Student: Which surface does this minibinder cover on its target, a phi13-family phage major tail protein from Clostridium?

Target sequence: MAEETVKEFRSMIGVKNIHFAPYKDGIWKEPIKVNGLQELSIKNTVAEGSLIGDMRKLKSKSKKTGLEVDLTVAEWTPSIQAMLEGCFNENGELESSPDDVDQAVALLWKEVYDNGDEVYNVVYNTKIHRENAFEGKGNDDKIDFAVTKLVGSGLAVTNPNTGKPTFSLKLDTADEKVDKNKVTNFFTAIQFRGLKPTA

Starting binder: GRYYITFEDYDDDIGYYATRLYPYDEDGPTIYTLAYDLETDEFWLNTVYYDNDGEELEMRSRLLSRDEVEVDDEGRYYYKEWSDYLQ

In silico complex, binder last:
Amino acid sequence: MAEETVKEFRSMIGVKNIHFAPYKDGIWKEPIKVNGLQELSIKNTVAEGSLIGDMRKLKSKSKKTGLEVDLTVAEWTPSIQAMLEGCFNENGELESSPDDVDQAVALLWKEVYDNGDEVYNVVYNTKIHRENAFEGKGNDDKIDFAVTKLVGSGLAVTNPNTGKPTFSLKLDTADEKVDKNKVTNFFTAIQFRGLKPTA
Amino acid sequence: GRYYITFEDYDDDIGYYATRLYPYDEDGPTIYTLAYDLETDEFWLNTVYYDNDGEELEMRSRLLSRDEVEVDDEGRYYYKEWSDYLQ
């Protein structure tokens, strides 16, 4: 285990505190906590040059094109479904329609590491929906009554502080130089790298 | 690549217990961790895949059921699918 003293690896031990923040009319609304996060997977989608095809690995440049997002939650309500899948939900009437369109939301959560550190995360722009385990004909809704699996993708947004594209932010709350205001406000409003431009 | 398993002692200060499966060399930097959170009494299976520059390309974190966790002869917890690495 020389790696813990020399390389200073830390490993995530779990994820907690998933929130969704709807994006409407050019702004993110207040994040909404969803209970019972049980699985989260974030994977970069990358494009690489063909030069590394049949050869041994060479120094290459990969360009991130998007994110693949999967999660499993125990809480699934009409309010959450309408927020994510864009369905009608009023007066106790939740409607499923072919006109429903996945809605843009930010995902926010925290990671707890094996040395006690916590890293707060936001992925700014995702569209996610219930995974359709049914394709053609299959065994639907008989297996996972207690949990809902969500799948989707993420795209970059413009960081309003820098003017540059971004997919996500990790805020390492154990870093001595971290902006304490961003830590305090992380789950109440969307935070971006950098300082707000002066108005 | 080939993997090896390590066991870490319970840490009273932060309330977790970790068992890890590491690749044998640094060129396959996927780390699999079984973590026990004493405060929640939950086992989590975490996977982090890093690129050659040390940047995280993929992470996965999954809450396990107790039947996915096994105990070795010394009372140490491990993810059931790792049993081949104990032999």
């Amino acid at each position: 285990m020389a790696e813990e003293t020399v390389k200073e690896f830390r490993s995530m031990i779990g994820v907690k505190n998933i929130h969704f923040a709807p994006y409407k009319d050019g702004i993110w609304k207040e994040p909404i906590k969803v209970n019972g996060l049980q699985e989260l997977s974030i994977k970069n989608t990358v494009a690489e040059g063909s030069l590394i095809g049949d050869m041994r690995k060479l120094k290459s440049k990969s360009k991130k094109t998007g994110l693949e997002v999967d999660l499993t939650v125990a809480e699934w309500t009409p309010s959450i479904q309408a927020m994510l899948e864009g369905c009608f939900n009023e007066n106790g009437e939740l409607e499923s329609s072919p006109d429903d369109v996945d809605q843009a939301v930010a995902l926010l959560w925290k990671e707890v590491y094996d040395n006690g550190d916590e890293v707060y995360n936001v992925v700014y722009n995702t569209k996610i929906h219930r995974e359709n385990a049914f394709e053609g004909k299959g065994n639907d809704d008989k297996i996972d009554f207690a949990v809902t699996k969500l799948v989707g993708s993420g795209l970059a947004v413009t960081n309003p502080n820098t003017g540059k594209p971004t997919f996500s932010l990790k805020l390492d709350t154990a870093d001595e130089k971290v902006d304490k205001n961003k830590v305090t406000n992380f789950f109440t409003a969307i935070q971006f790298r950098g300082l707000k431009p002066t108005a | 690549g080939r993997y090896y398993i390590t066991f870490e002692d319970y840490d009273d200060d932060i309330g977790y217990y970790a068992t890890r499966l590491y690749p044998y060399d640094e060129d396959g930097p996927t780390i699999y961790t079984l973590a026990y959170d004493l405060e929640t009494d939950e086992f989590w299976l975490n996977t982090v895949y890093y690129d050659n520059d040390g940047e995280e390309l993929e992470m996965r974190s999954r809450l396990l059921s107790r039947d996915e966790v096994e105990v070795d002869d010394e009372g140490r917890y491990y993810y059931k699918e790792w049993s081949d690495y104990l032999q």

Tutor: It pairs with the target's strand from Gln38 to Asn44 and covers the neighbouring patch around Met12, Ile13 and Val15. Every structure and binding effect here is computed, not measured. Each variant is compared with the working design, the best so far, which stays the same unless I say otherwise.

Student: What does S61A do?

Tutor: Binder Ser61 touches target Val15 and shares a backbone hydrogen bond with target Leu40. The change is predicted to improve binding and enters the working design. Alanine keeps both contacts, and probably suits these nonpolar neighbours better than a hydroxyl does.

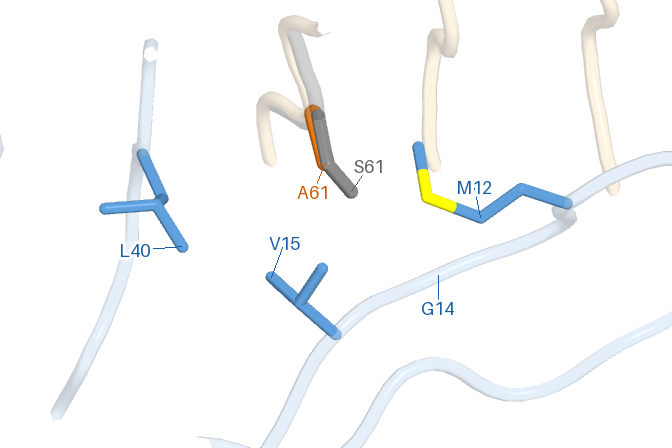
S61A beside target Val15 and Leu40, with the old side chain gray, the new one orange and target residues blue. Here and below, any dashes link polar atoms that lie close in one sampled model; the discussion ignores those that don't recur across predictions.

Student: And A61I, against the same target Val15 and Leu40?

Tutor: It is predicted to impair binding severely. The binder has no reliable placement, perhaps because a branched side chain cannot fit between the sheets.

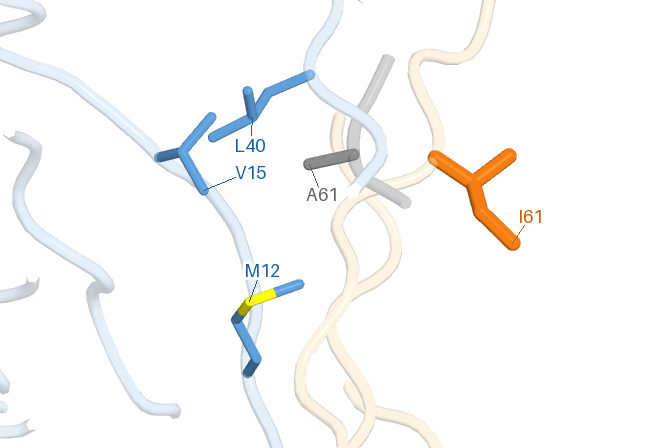
A61I overlaid on the earlier pose, with target Met12, Val15 and Leu40.

Student: Binder Ala35 rests against target Ile13. What about A35N?

Tutor: A large impairment is predicted, and the binding geometry becomes uncertain. A bigger, polar group is probably unwelcome against that hydrocarbon side chain.

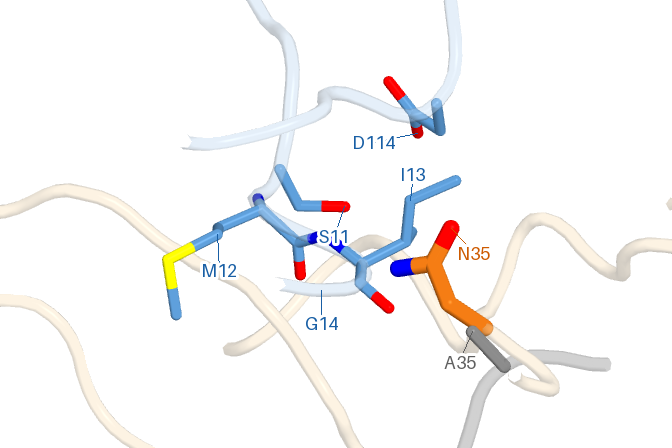
A35N overlaid on the earlier pose, near target Met12, Ile13 and Gly14.

Student: How does M59Q fare?

Tutor: Binder Met59 touches target Met12, Leu40, Ser41 and Ile42, and pairs with Ile42 through the backbone. Glutamine is predicted to impair binding greatly, leaving no dependable arrangement. Its length is similar, but burying an amide among greasy residues is likely costly.

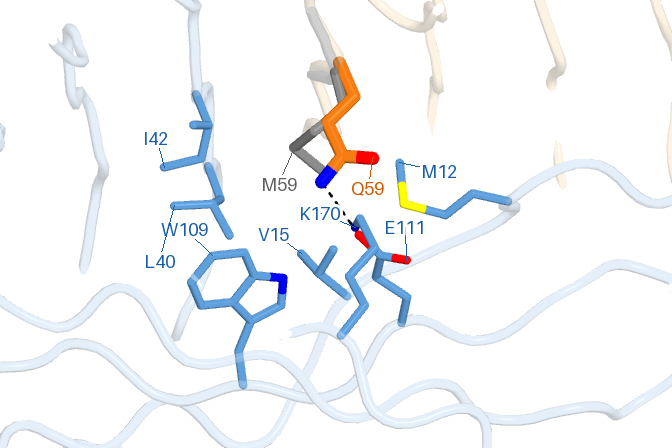
M59Q among target Met12, Val15, Leu40, Ile42 and Trp109.

Student: What happens with N46L?

Tutor: Binder Asn46 touches target Met12 and Ile13 and hydrogen-bonds to the backbone of target Ile13 and Gly14. Leucine is predicted to improve binding, so it joins the working design. The hydrogen bonds go, the contacts with Met12 and Ile13 remain, and binder Ala18 now reaches Ile13 too. Nonpolar packing seems worth more here than those bonds.

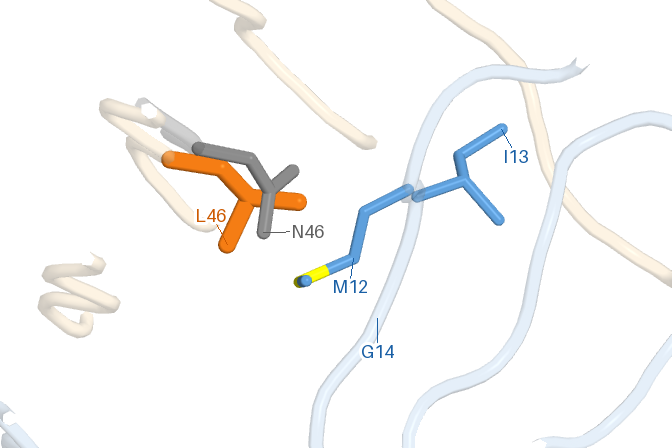
N46L with target Met12, Ile13 and Gly14.

Student: Binder Arg20 forms a salt bridge with target Asp114 and a hydrogen bond to target Met12's backbone. What does R20M do?

Tutor: The prediction is that it impairs binding. Methionine makes no lasting target contact and the binder shifts, suggesting that arginine's polar links anchor this edge.

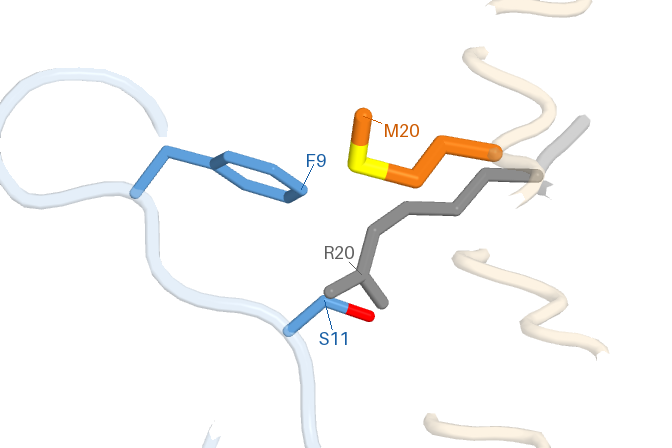
R20M near target Phe9 and Ser11, with the old binder overlaid on the new pose.

Student: And L57Q, where the binder's backbone hydrogen-bonds to target Asn44?

Tutor: Predicted binding is essentially unchanged, and leucine stays. Glutamine keeps the backbone pairing and bonds to Asn44 through its side chain, which may gain little over bonding to water.

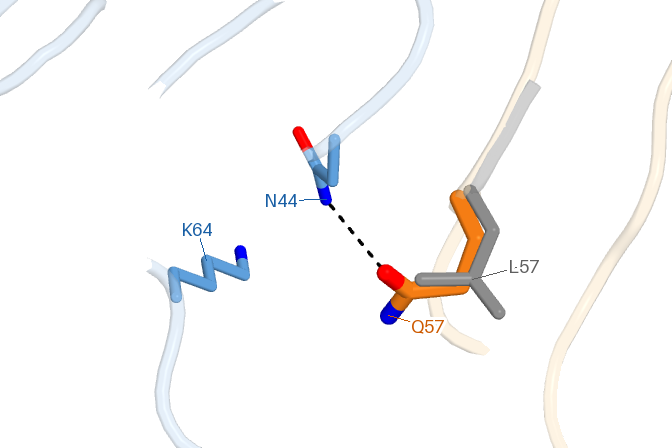
L57Q with target Asn44 and Lys64.

Student: Binder Glu58 lies against target Lys43. What about E58R?

Tutor: That is predicted to impair binding sharply, with no trustworthy placement. Putting a positive charge beside the lysine plausibly turns attraction into repulsion.

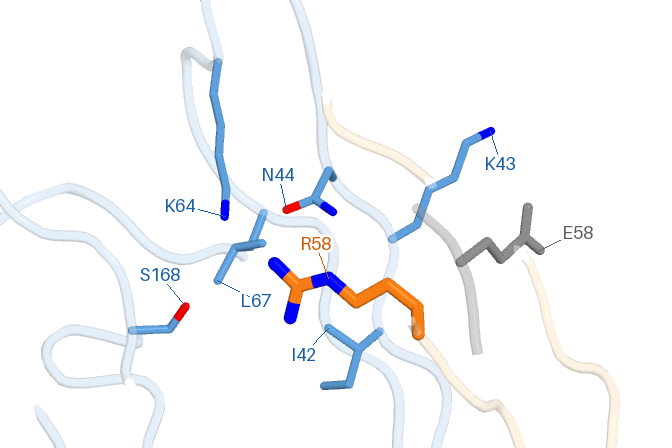
E58R overlaid on the earlier pose, near target Lys43, Asn44 and Lys64.

Student: What does R60Q do?

Tutor: Binder Arg60 makes a salt bridge with target Glu39 and touches target Ser41. Glutamine is predicted to impair binding heavily, and the complex is left ill-defined. Being shorter and neutral, it presumably cannot replace the charge pair.

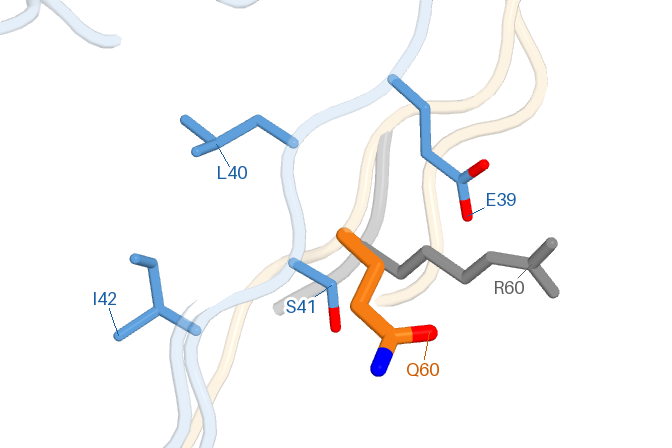
R60Q overlaid on the earlier pose, near target Glu39 and Ser41.

Student: Binder Thr33 only grazes target Met12. How does T33S fare?

Tutor: Binding is predicted to be greatly impaired, and the binder's position is unresolved. So faint a contact does not explain this. Threonine favors strands more than serine does, so the binder's own sheet may suffer.

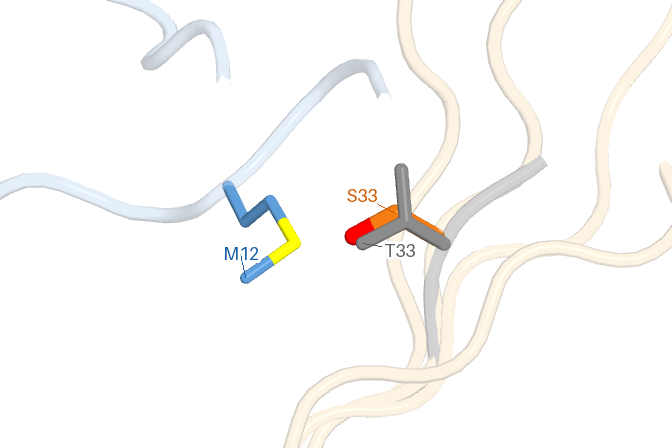
T33S overlaid on the earlier pose, beside target Met12.

Student: What about M59I?

Tutor: In the working design, binder Met59 nestles among target Met12, Val15, Leu40 and Trp109. A severe impairment is predicted. Isoleucine keeps the backbone bond to target Ile42 but loses all that side-chain packing. Taken with glutamine, this suggests the pocket needs reach as well as nonpolar character.

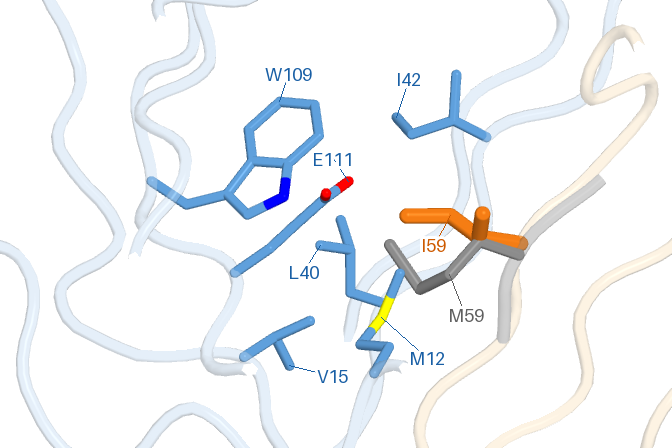
M59I among target Met12, Val15, Leu40, Ile42 and Trp109.

Student: And E58M, replacing the glutamate against target Lys43?

Tutor: It is predicted to impair binding drastically, without a credible arrangement. Methionine is neutral, so repulsion cannot account for both variants here. Losing the negative charge could.

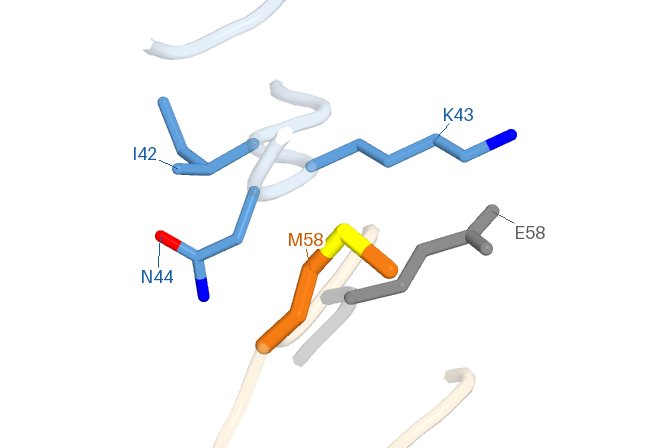
E58M overlaid on the earlier pose, with target Ile42, Lys43 and Asn44.

Student: The binder's own Glu39, in a loop, forms a salt bridge with target Lys16. What does E39T do?

Tutor: The predictions show binding strongly impaired and the placement in doubt. Threonine removes the charge, and its branching may also disturb the loop.

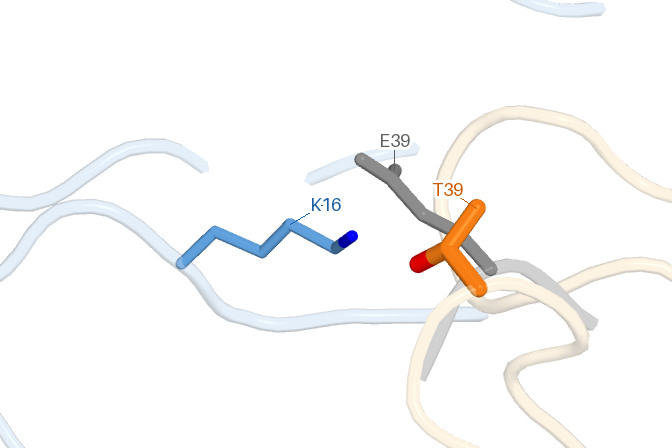
E39T overlaid on the earlier pose, near target Lys16.

Student: Binder Leu63 touches target Gln38 and pairs with its backbone. How about L63M?

Tutor: Methionine is predicted to improve binding and becomes part of the working design. Both contacts persist, so they do not explain the gain, though a flexible chain may fit better. Binder Glu39 loses its bridge to target Lys16 here, so that bridge alone probably does not explain E39T.

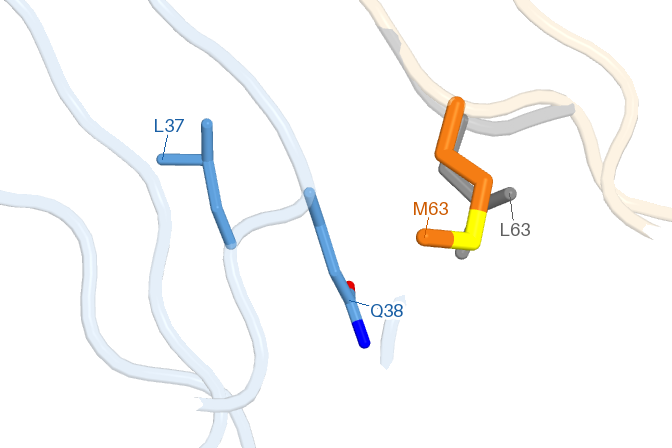
L63M with target Leu37 and Gln38.

Student: Binder Asp37 also forms a salt bridge with target Lys16. What happens with D37E?

Tutor: The change is predicted to impair binding. The bridge survives, but binder Tyr10 loses touch with target Ile13 and Asp114. The longer side chain may nudge the binder out of its preferred fit.

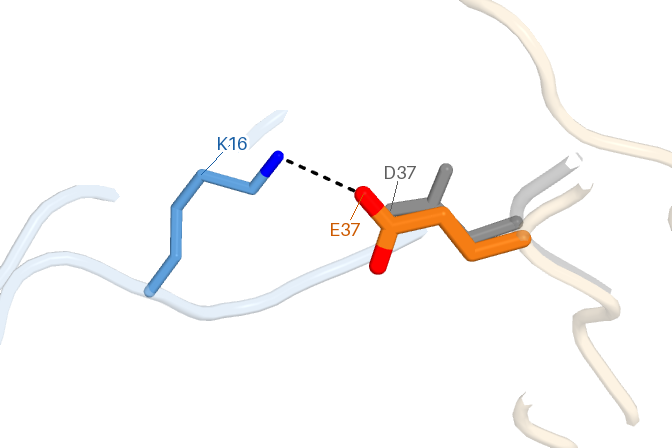
D37E with target Lys16.

Student: What about T33V, at that marginal contact with target Met12?

Tutor: A large impairment is predicted, with no settled binding geometry. Valine favors strands too, so strand preference alone cannot cover both variants. Threonine's hydroxyl and methyl may both matter, though the target contacts do not show why.

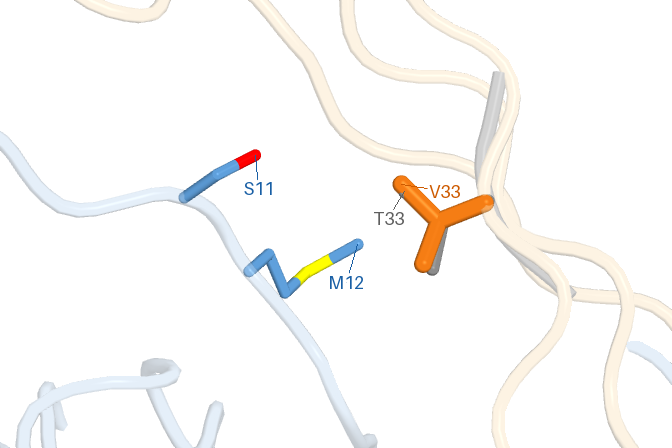
T33V overlaid on the earlier pose, near target Ser11 and Met12.

Student: Binder Leu57 still pairs with target Asn44's backbone. What does L57Q do now that Met63 is present?

Tutor: This time it is predicted to impair binding. Glutamine again bonds to Asn44, but binder Tyr10 loses its contacts with target Ile13 and Asp114, and binder Ile14 loses Ile13. Those distant losses may be the cost, and a change's effect seems to depend on its background.

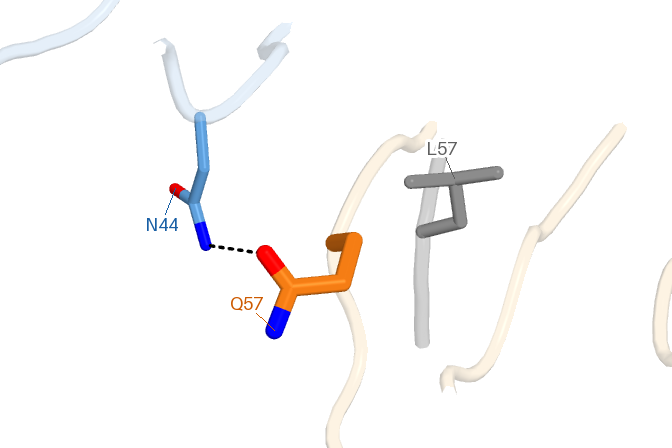
L57Q with target Asn44.

Student: Which design comes out best?

Tutor: The one carrying S61A, N46L and L63M. It is predicted to bind far better than the start, with a confidently modelled interface.

Final binder: GRYYITFEDYDDDIGYYATRLYPYDEDGPTIYTLAYDLETDEFWLLTVYYDNDGEELEMRARMLSRDEVEVDDEGRYYYKEWSDYLQ

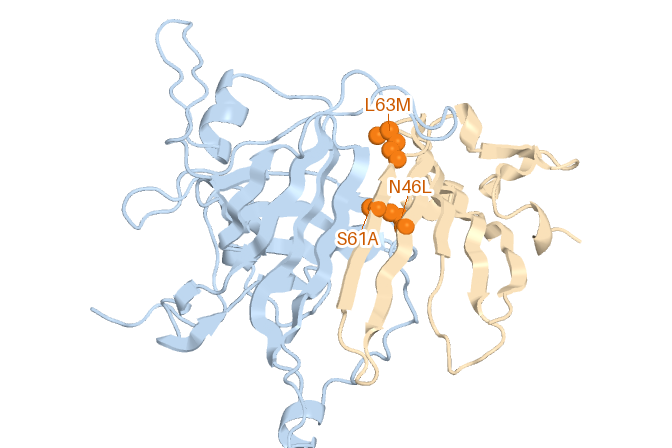
The final complex, with the target pale blue, the binder pale orange and side chains that differ from the start as orange spheres.

Student: So what does this target want from a binder?

Tutor: The predictions favor a strand whose backbone, at binder positions 57, 59, 61 and 63, pairs with target Asn44, Ile42, Leu40 and Gln38. Over the target's Met12, Ile13 and Val15 patch, they favor nonpolar side chains of fitting size: long methionine at binder 59, leucine at 46, and alanine at 35 and 61. Methionine is also preferred at 63.

Around that core, they favor complementary charges: binder Arg20 with target Asp114, binder Arg60 with target Glu39, binder Glu58 beside target Lys43, and binder Asp37 with target Lys16. Binder Thr33 and Glu39 are best kept, for less clear reasons. The predictions argue against amides in the nonpolar patch, branching at 59 or 61, and removing those charges, and an added hydrogen bond at 57 brings no predicted benefit.